# Antibody mutations at the surface of a bacterial FHA domain-containing protein

An antibody approaching this site on a bacterial FHA domain-containing protein faces a mixed chemical problem. Aliphatic side chains lie among polar and charged ones on β-strands and loops, so covering the nonpolar surface risks burying polar groups without partners. All structures and binding effects described here were computed, and none was measured experimentally.

Target: MAKIILTKGGTVIQEMTLTKERTTIGRRAHNDLVIDNLAISGEHAVIITIYNDSFLEDLNSTNGTQVNGHPVTKHFLQHNDVIQMARYKLLYQVDTDEEIKDNRPKMFPVPRPDATITVLDGPSAGKEMLLTKVLTTIGRPGIQVAIVTRRPHGYELTHVEGQTYTRVNDTPLSAGARALKDDDVIDIAGTLMRFSWKSA

Starting Fv: VH: EVQLQQSGPELVKPGASVKMSCKASGYKFTYASMHWVKQKPGQGLEWIGFIFPLYDLTKYNEKFKGKATLTSDKSSSTAYMELSSLTSKDSAVYYCARSLTLEYELAYWGQGTTLTVSS VL: DVLMTQTPLSLPVSLGDQASISCRSSQSLVRPGGPTNLEWYLQKPGQSPKLLIYKVSERFSGVPDRFSGSGSGTDFTLKISRVEAEDLGVYYCFQSSYFPLTFGGGTKLEIK

A model of the two together, with the target as the first chain:
Amino acid sequence: MAKIILTKGGTVIQEMTLTKERTTIGRRAHNDLVIDNLAISGEHAVIITIYNDSFLEDLNSTNGTQVNGHPVTKHFLQHNDVIQMARYKLLYQVDTDEEIKDNRPKMFPVPRPDATITVLDGPSAGKEMLLTKVLTTIGRPGIQVAIVTRRPHGYELTHVEGQTYTRVNDTPLSAGARALKDDDVIDIAGTLMRFSWKSA
Amino acid sequence: EVQLQQSGPELVKPGASVKMSCKASGYKFTYASMHWVKQKPGQGLEWIGFIFPLYDLTKYNEKFKGKATLTSDKSSSTAYMELSSLTSKDSAVYYCARSLTLEYELAYWGQGTTLTVSS
Amino acid sequence: DVLMTQTPLSLPVSLGDQASISCRSSQSLVRPGGPTNLEWYLQKPGQSPKLLIYKVSERFSGVPDRFSGSGSGTDFTLKISRVEAEDLGVYYCFQSSYFPLTFGGGTKLEIK
């Protein structure tokens, strides 16, 4: 799980987990991370997160974006990179998948994901995966691979590789994406998995 | 079945540029990075860089910045590498290699394109 | 850059022998929050490399179980429990934990 920690003058202002494929940064209120300062462009930068890796793109901002003191247009982020926009710094960190207890109040709470994948059979039966990333890979390389994509309106599944298509409720996927419904059963690479919305 | 078909051999003069292709099939092209690897005759392997077609994002080995340019065409599922200002040091076999989905392990390889730079 | 050092450079064997190839990285390949990304490839004469092992010990699809990978941190080993003629060629270790991605120098597995 990747996160960014916004600071000004060494003071932590906000912490945000990167749960979206695109995390927008800017002065305007519609951005995912809002920095209300005139030195920040209305649409300043975006962080694109793919699996465990993130890419920073400056959106042709007036004052530019730096990483570790160097101006960038696009930059492949690494653990502990420091992003700077005017007097604001964002520390990029990649945490473990282990449970994290964080009792600090947050100024802008990060929404928790509502969906999980539960393995139904095989050696890993009963194991759960929280779908916190924009793109999550399931399956086995060289056999069948699919991607679960988090969208504003739900989740969808896309078959990526395999001689036969991944099945949902015993129906093969088409070439396009398929919306996942609560309790859908995914059959991929010899493993059955259930998609479910988080229970209350 | 994942397949990577590379363009044929190239014989070029010093100072020219060359653009080679890698056509992919058997998977959703945009969801895996395409890497390029150099192998000089009788020598080991050297990573050049990758393109991730979903966002047209590139990453280069610093040794190849300014030498190699990576592009892709999503509609034809084809990745390209252009090598500029060619010298005899650029004579090699060049492989394209597809990563594992959303990873960097080089799982599937093309057959290689032989480049000979000769006066 | 992460330097990958393979030993031996050449490994002569008889068919049926066990073979062991070593790879050492100049720094730990453990990524914070992720797996150790160390791979092994075989390049047979006149062919492109083929993935054998990824994430230190995972066999890629279709790779026989006589191939096994092990190691941690900076020290990694590929073992072949019983060498067959189809196993001859050059073996490369590769790290995909840090950019630039880097190969070892290769180990040629050949008949005595």

Numbering is sequential along each chain. Antibody residues are marked HC (heavy chain) or LC (light chain), and unmarked residues belong to the target. Each mutant was built on and compared with the reference, the best design up to that point.

## 1. HC R98F and HC E103D

Both mutations lay in CDR-H3, where HC R98 formed a salt bridge with E161 and HC E103 rested against Y51. The mutant was predicted to weaken binding greatly, and no reliable pose emerged. Phenylalanine cannot pair with a carboxylate, which may explain the loss, although the shorter acid could have contributed.

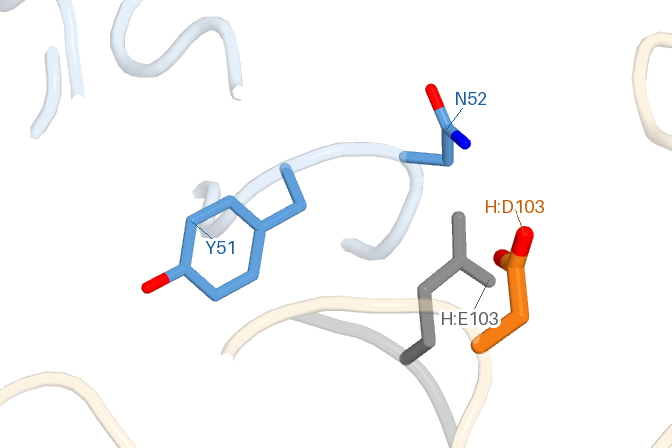
HC E103D near Y51 and N52, with the old side chain in gray, the new one in orange and target residues in blue. In every panel, a dashed line is a polar contact in that particular model; the discussion ignores those that don't recur across predictions.

## 2. HC L102D and LC G33K

HC L102 in CDR-H3 lay against I50, Y51, L135 and I147, while LC G33 in CDR-L1 only grazed V94, D95 and T96. Together the mutations were predicted to weaken binding severely, leaving the complex too uncertain to assign contacts. Burying aspartate among nonpolar side chains would be costly, but its effect was not separated from that of the lysine.

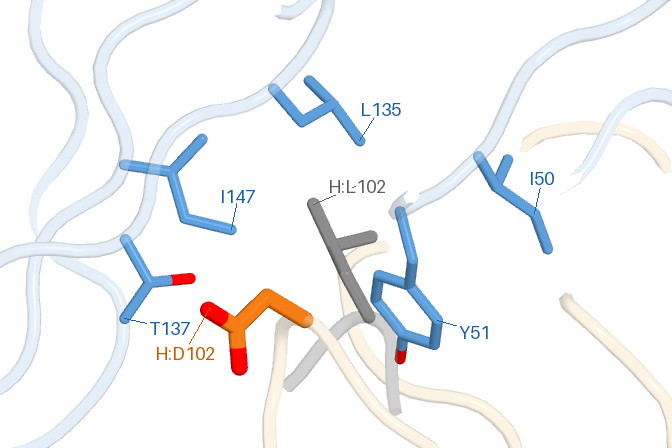
HC L102D with I50, Y51, L135, T137 and I147.

## 3. HC S33R and HC T101V

HC S33 in CDR-H1 had no stable contact, and HC T101 in CDR-H3 touched T137, V145 and I147. This pair was predicted to strengthen binding and became the reference. HC R33 formed a salt bridge with D53, while HC V101 kept V145 and I147 and exchanged T137 for V160. Valine resembles threonine with a methyl in place of the hydroxyl, which probably suited these aliphatic neighbors. Either mutation could have supplied the gain.

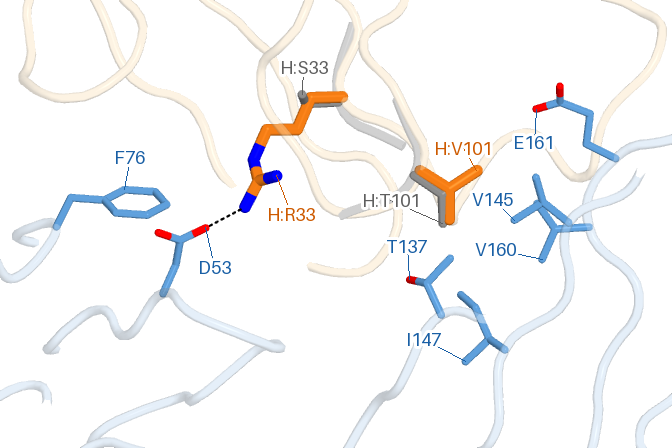
HC T101V and HC S33R with D53, T137, V145, I147 and V160.

## 4. HC E103V and LC P32A

HC E103 contacted Y51, and LC P32 in CDR-L1 brushed V94. Replacing both was predicted to weaken binding. HC V103 still met Y51 and LC A32 reached T96, but HC V101 lost V160. That indirect loss of nonpolar packing may have outweighed the new contact.

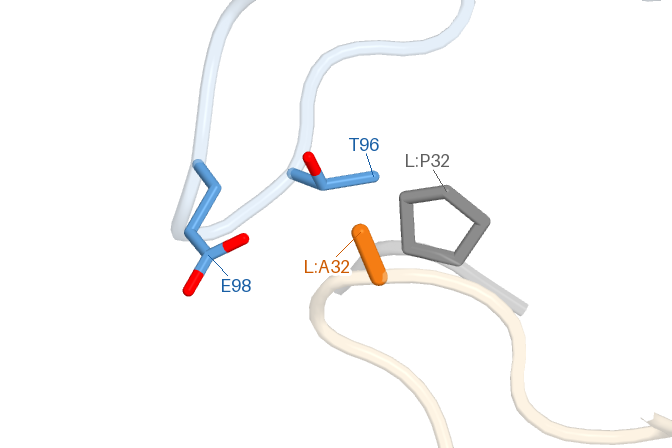
LC P32A beside T96 and E98.

## 5. LC P32V and LC Y98N

LC P32 only skimmed V94, and LC Y98 in CDR-L3 had no lasting contact. Predicted binding was essentially unchanged, so the reference stood. LC V32 settled against T96, and LC N98 found no steady partner. Both positions appeared peripheral.

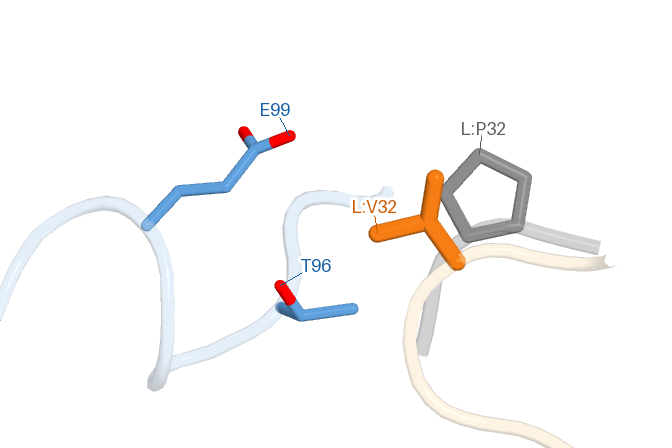
LC P32V beside T96 and E99.

## 6. HC F50V and LC F99S

Both phenylalanines faced F76, HC F50 marginally from CDR-H2 and LC F99 more closely from CDR-L3. Their replacement was predicted to leave binding about the same and was not retained. Neither new residue held a contact. HC F52 also lost I50, HC E103 lost Y51, and HC Y55 lost its hydrogen bond to E21, suggesting that this flank contributed little.

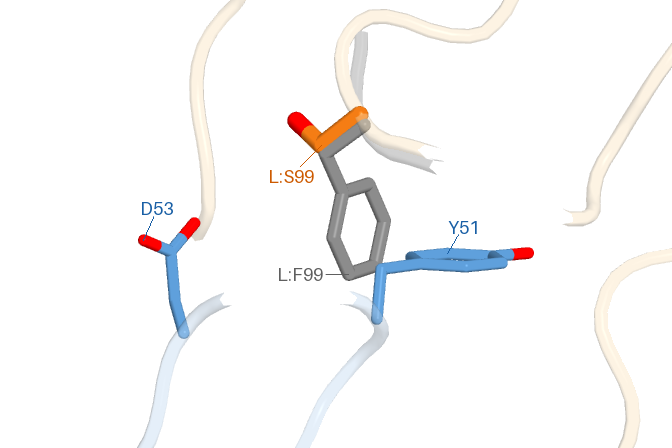
LC F99S with Y51 and D53.

## 7. HC Y27M, HC Y31M, HC R33L and LC F99P

In CDR-H1, HC Y27 lay against E161, HC Y31 covered I147 and V160, and HC R33 paired with D53. LC F99 touched F76. The combination was predicted to weaken binding sharply and gave no dependable pose. Flexible methionines may have been poor substitutes for the flat tyrosine rings, though the removed charge and added proline could also have mattered.

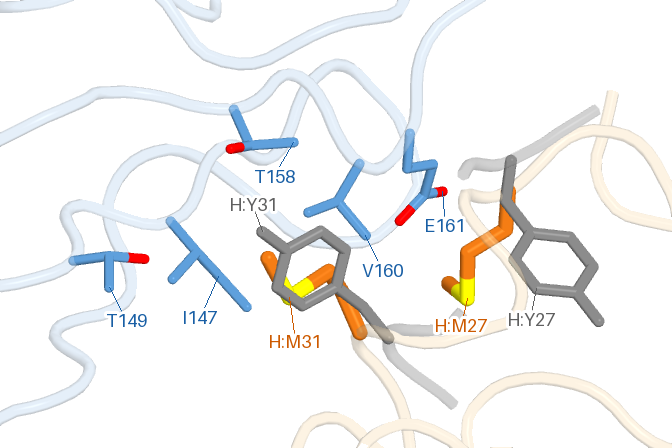
HC Y31M and HC Y27M with I147, T158, V160 and E161.

## 8. HC K28I, HC L57D, HC L100I and LC P32S

HC K28 in CDR-H1 touched T158 and V160, hydrogen-bonded to the A175 backbone, and shared a backbone-to-backbone hydrogen bond with V160. HC L57 in CDR-H2 contacted F55 and F76, HC L100 in CDR-H3 met P141, and LC P32 grazed V94. The mutant was predicted to strengthen binding, and all four mutations were carried forward.

In a shifted pose, HC I28 kept the packing and backbone bond with V160. HC D57 formed a salt bridge with R104, HC I100 stayed on P141, and LC S32 had no stable partner. The HC R33–D53 bridge, HC F52–I50 contact and HC Y55–E21 hydrogen bond disappeared. An aliphatic neighbor for V160 or the new charge pair may have helped, but neither was isolated.

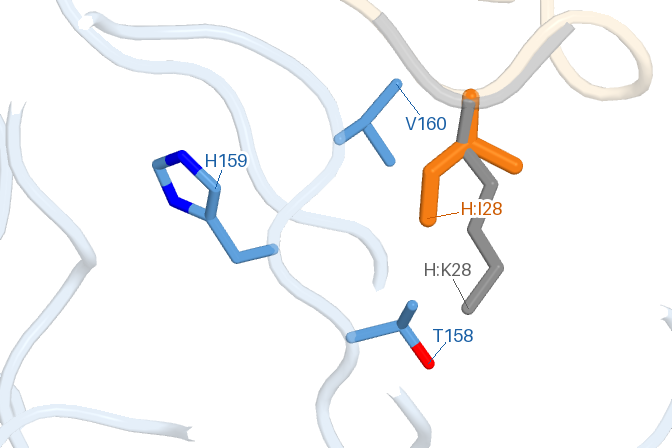
HC K28I beside T158, H159 and V160.

## 9. HC G26Q and HC R33A

HC G26 in CDR-H1 lay at the edge of V160 and E161, and HC R33 now lacked a steady contact. These mutations were predicted to weaken binding. HC Q26 remained marginal and HC A33 gained no partner, so local contacts did not explain the result. The pose moved, however, bringing HC V101 and HC L102 onto T137 while HC V101 left V160. Losing glycine's backbone freedom may have altered the loop.

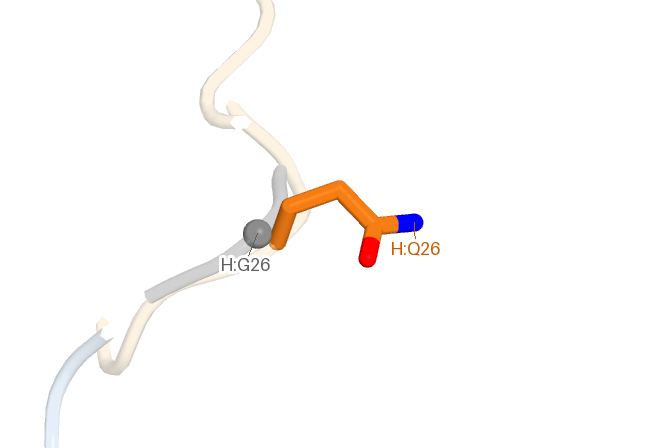
Close-up of HC G26Q, with no target residue near enough to be drawn.

## 10. HC L102S and LC Y54R

HC L102 sat on L135 and I147, and the framework residue LC Y54 just reached P141. Changing them was predicted to weaken binding substantially. The pose shifted, HC S102 hydrogen-bonded to T137, LC R54 stayed marginal, and HC V101 lost V160. The hydrogen bond probably could not repay the lost hydrophobic packing.

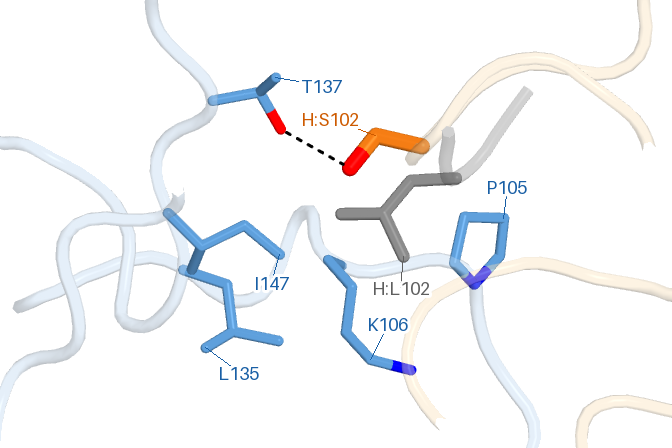
HC L102S with L135, T137 and I147.

## 11. HC Y31T and HC L102V

HC Y31 contacted I147 and V160, while HC L102 contacted L135 and I147. The smaller side chains were predicted to weaken binding greatly, and no credible pose was obtained. Shortening both may have left the surface around I147 poorly covered, even though valine is nonpolar.

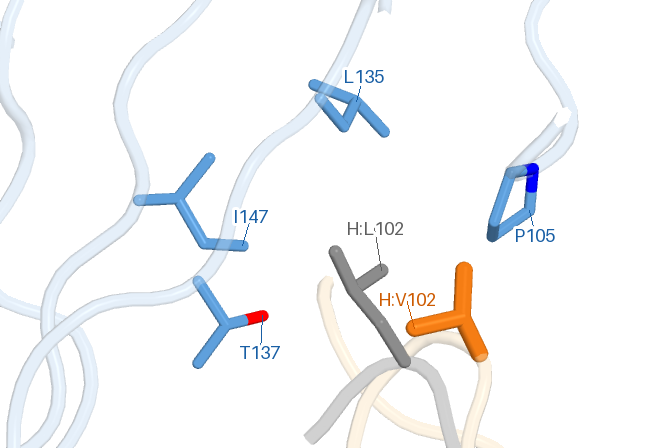
HC L102V with L135, T137 and I147.

## 12. LC F60L and LC S61Y

In CDR-L2, LC F60 lay against P141 and G142, and LC S61 against G142. No appreciable change in binding was predicted, and the reference was kept. LC L60 retained P141 and LC Y61 reached I143. Elsewhere, HC Y55 met F76, while HC E103 approached the like-charged D102 of the target. These gains and losses may have canceled.

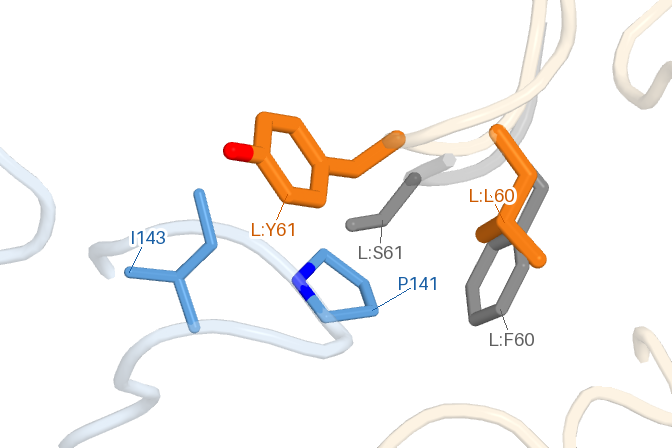
LC S61Y and LC F60L with P141 and I143.

## 13. HC I28L and HC L106I

HC I28 held V160 through packing and the backbone hydrogen bond, whereas HC L106 in CDR-H3 had no stable contact. The exchange of isomers was predicted to strengthen binding and gave a new reference. HC L28 preserved both interactions, and HC I106 still had no steady partner. The pose shifted so that HC V101 and HC L102 gained T137, this time without sacrificing V160. Altered branching may have seated the loops better.

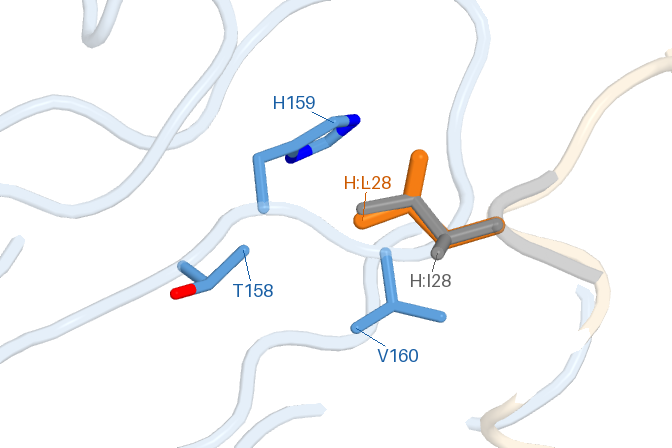
HC I28L beside T158, H159 and V160.

## 14. HC Y27W, HC R98Y, HC L102I and LC S61N

HC Y27 lay against E161, which also formed a salt bridge with HC R98. HC L102 covered L135, T137 and I147, and LC S61 touched G142. This set was predicted to weaken binding severely, with no trustworthy pose. As in mutant 1, an aromatic residue had replaced the charge partner of E161. Isoleucine may also have fitted less well than leucine, but the effects could not be separated.

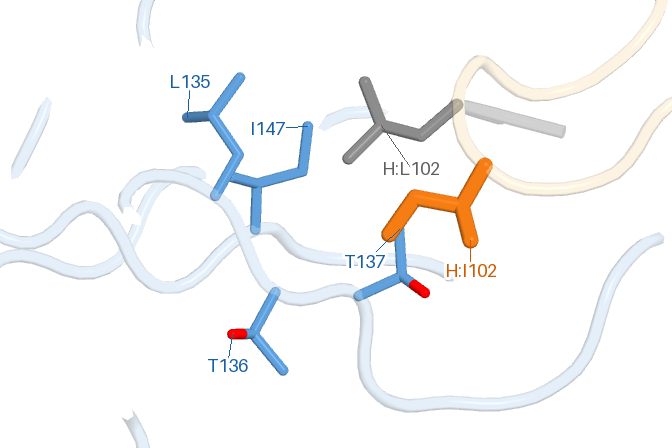
HC L102I with L135, T136, T137 and I147.

## Final design and preferences of the site

Mutant 13 was the best overall, with a confidently modelled interface and much stronger predicted binding than the starting Fv. It carried HC K28L, HC S33R, HC L57D, HC L100I, HC T101V, HC L106I and LC P32S.

Final Fv: VH: EVQLQQSGPELVKPGASVKMSCKASGYLFTYARMHWVKQKPGQGLEWIGFIFPLYDDTKYNEKFKGKATLTSDKSSSTAYMELSSLTSKDSAVYYCARSIVLEYEIAYWGQGTTLTVSS VL: DVLMTQTPLSLPVSLGDQASISCRSSQSLVRSGGPTNLEWYLQKPGQSPKLLIYKVSERFSGVPDRFSGSGSGTDFTLKISRVEAEDLGVYYCFQSSYFPLTFGGGTKLEIK

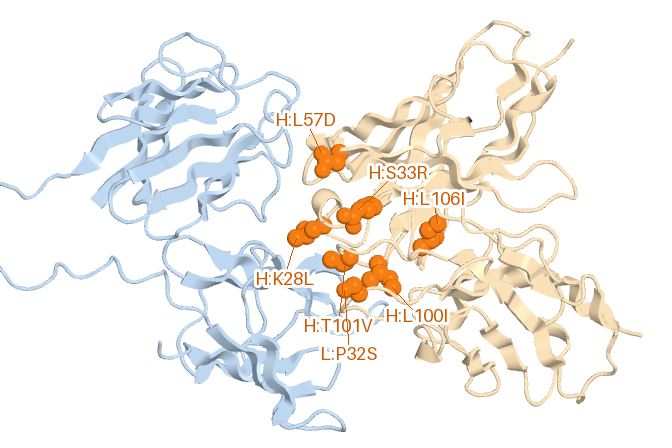
The final complex, with the target in pale blue, the antibody in pale orange and side chains that differ from the start as orange spheres.

The predictions favored nonpolar coverage of L135, T137, V145, I147 and V160 by HC V101, HC L102 and the ring of HC Y31. They also favored an aliphatic residue at HC 28, with its backbone bonded to V160. E161 was best served by a positive partner, HC R98, supported by a hydrogen bond from HC Y108 and packing from HC Y27 and HC V2. HC I100, LC Y54, LC F60 and LC S61 covered the P141–G142 loop, where the last two tolerated joint replacement. Contacts around E21, I50, D53 and F76 appeared dispensable.

The predictions disfavored replacing HC L102, whether with charged, polar or β-branched residues, removing the charge of HC R98, substituting HC Y27 or HC Y31, and drawing HC V101 away from V160. Because every mutant combined mutations, these preferences remain inferences from recurring patterns.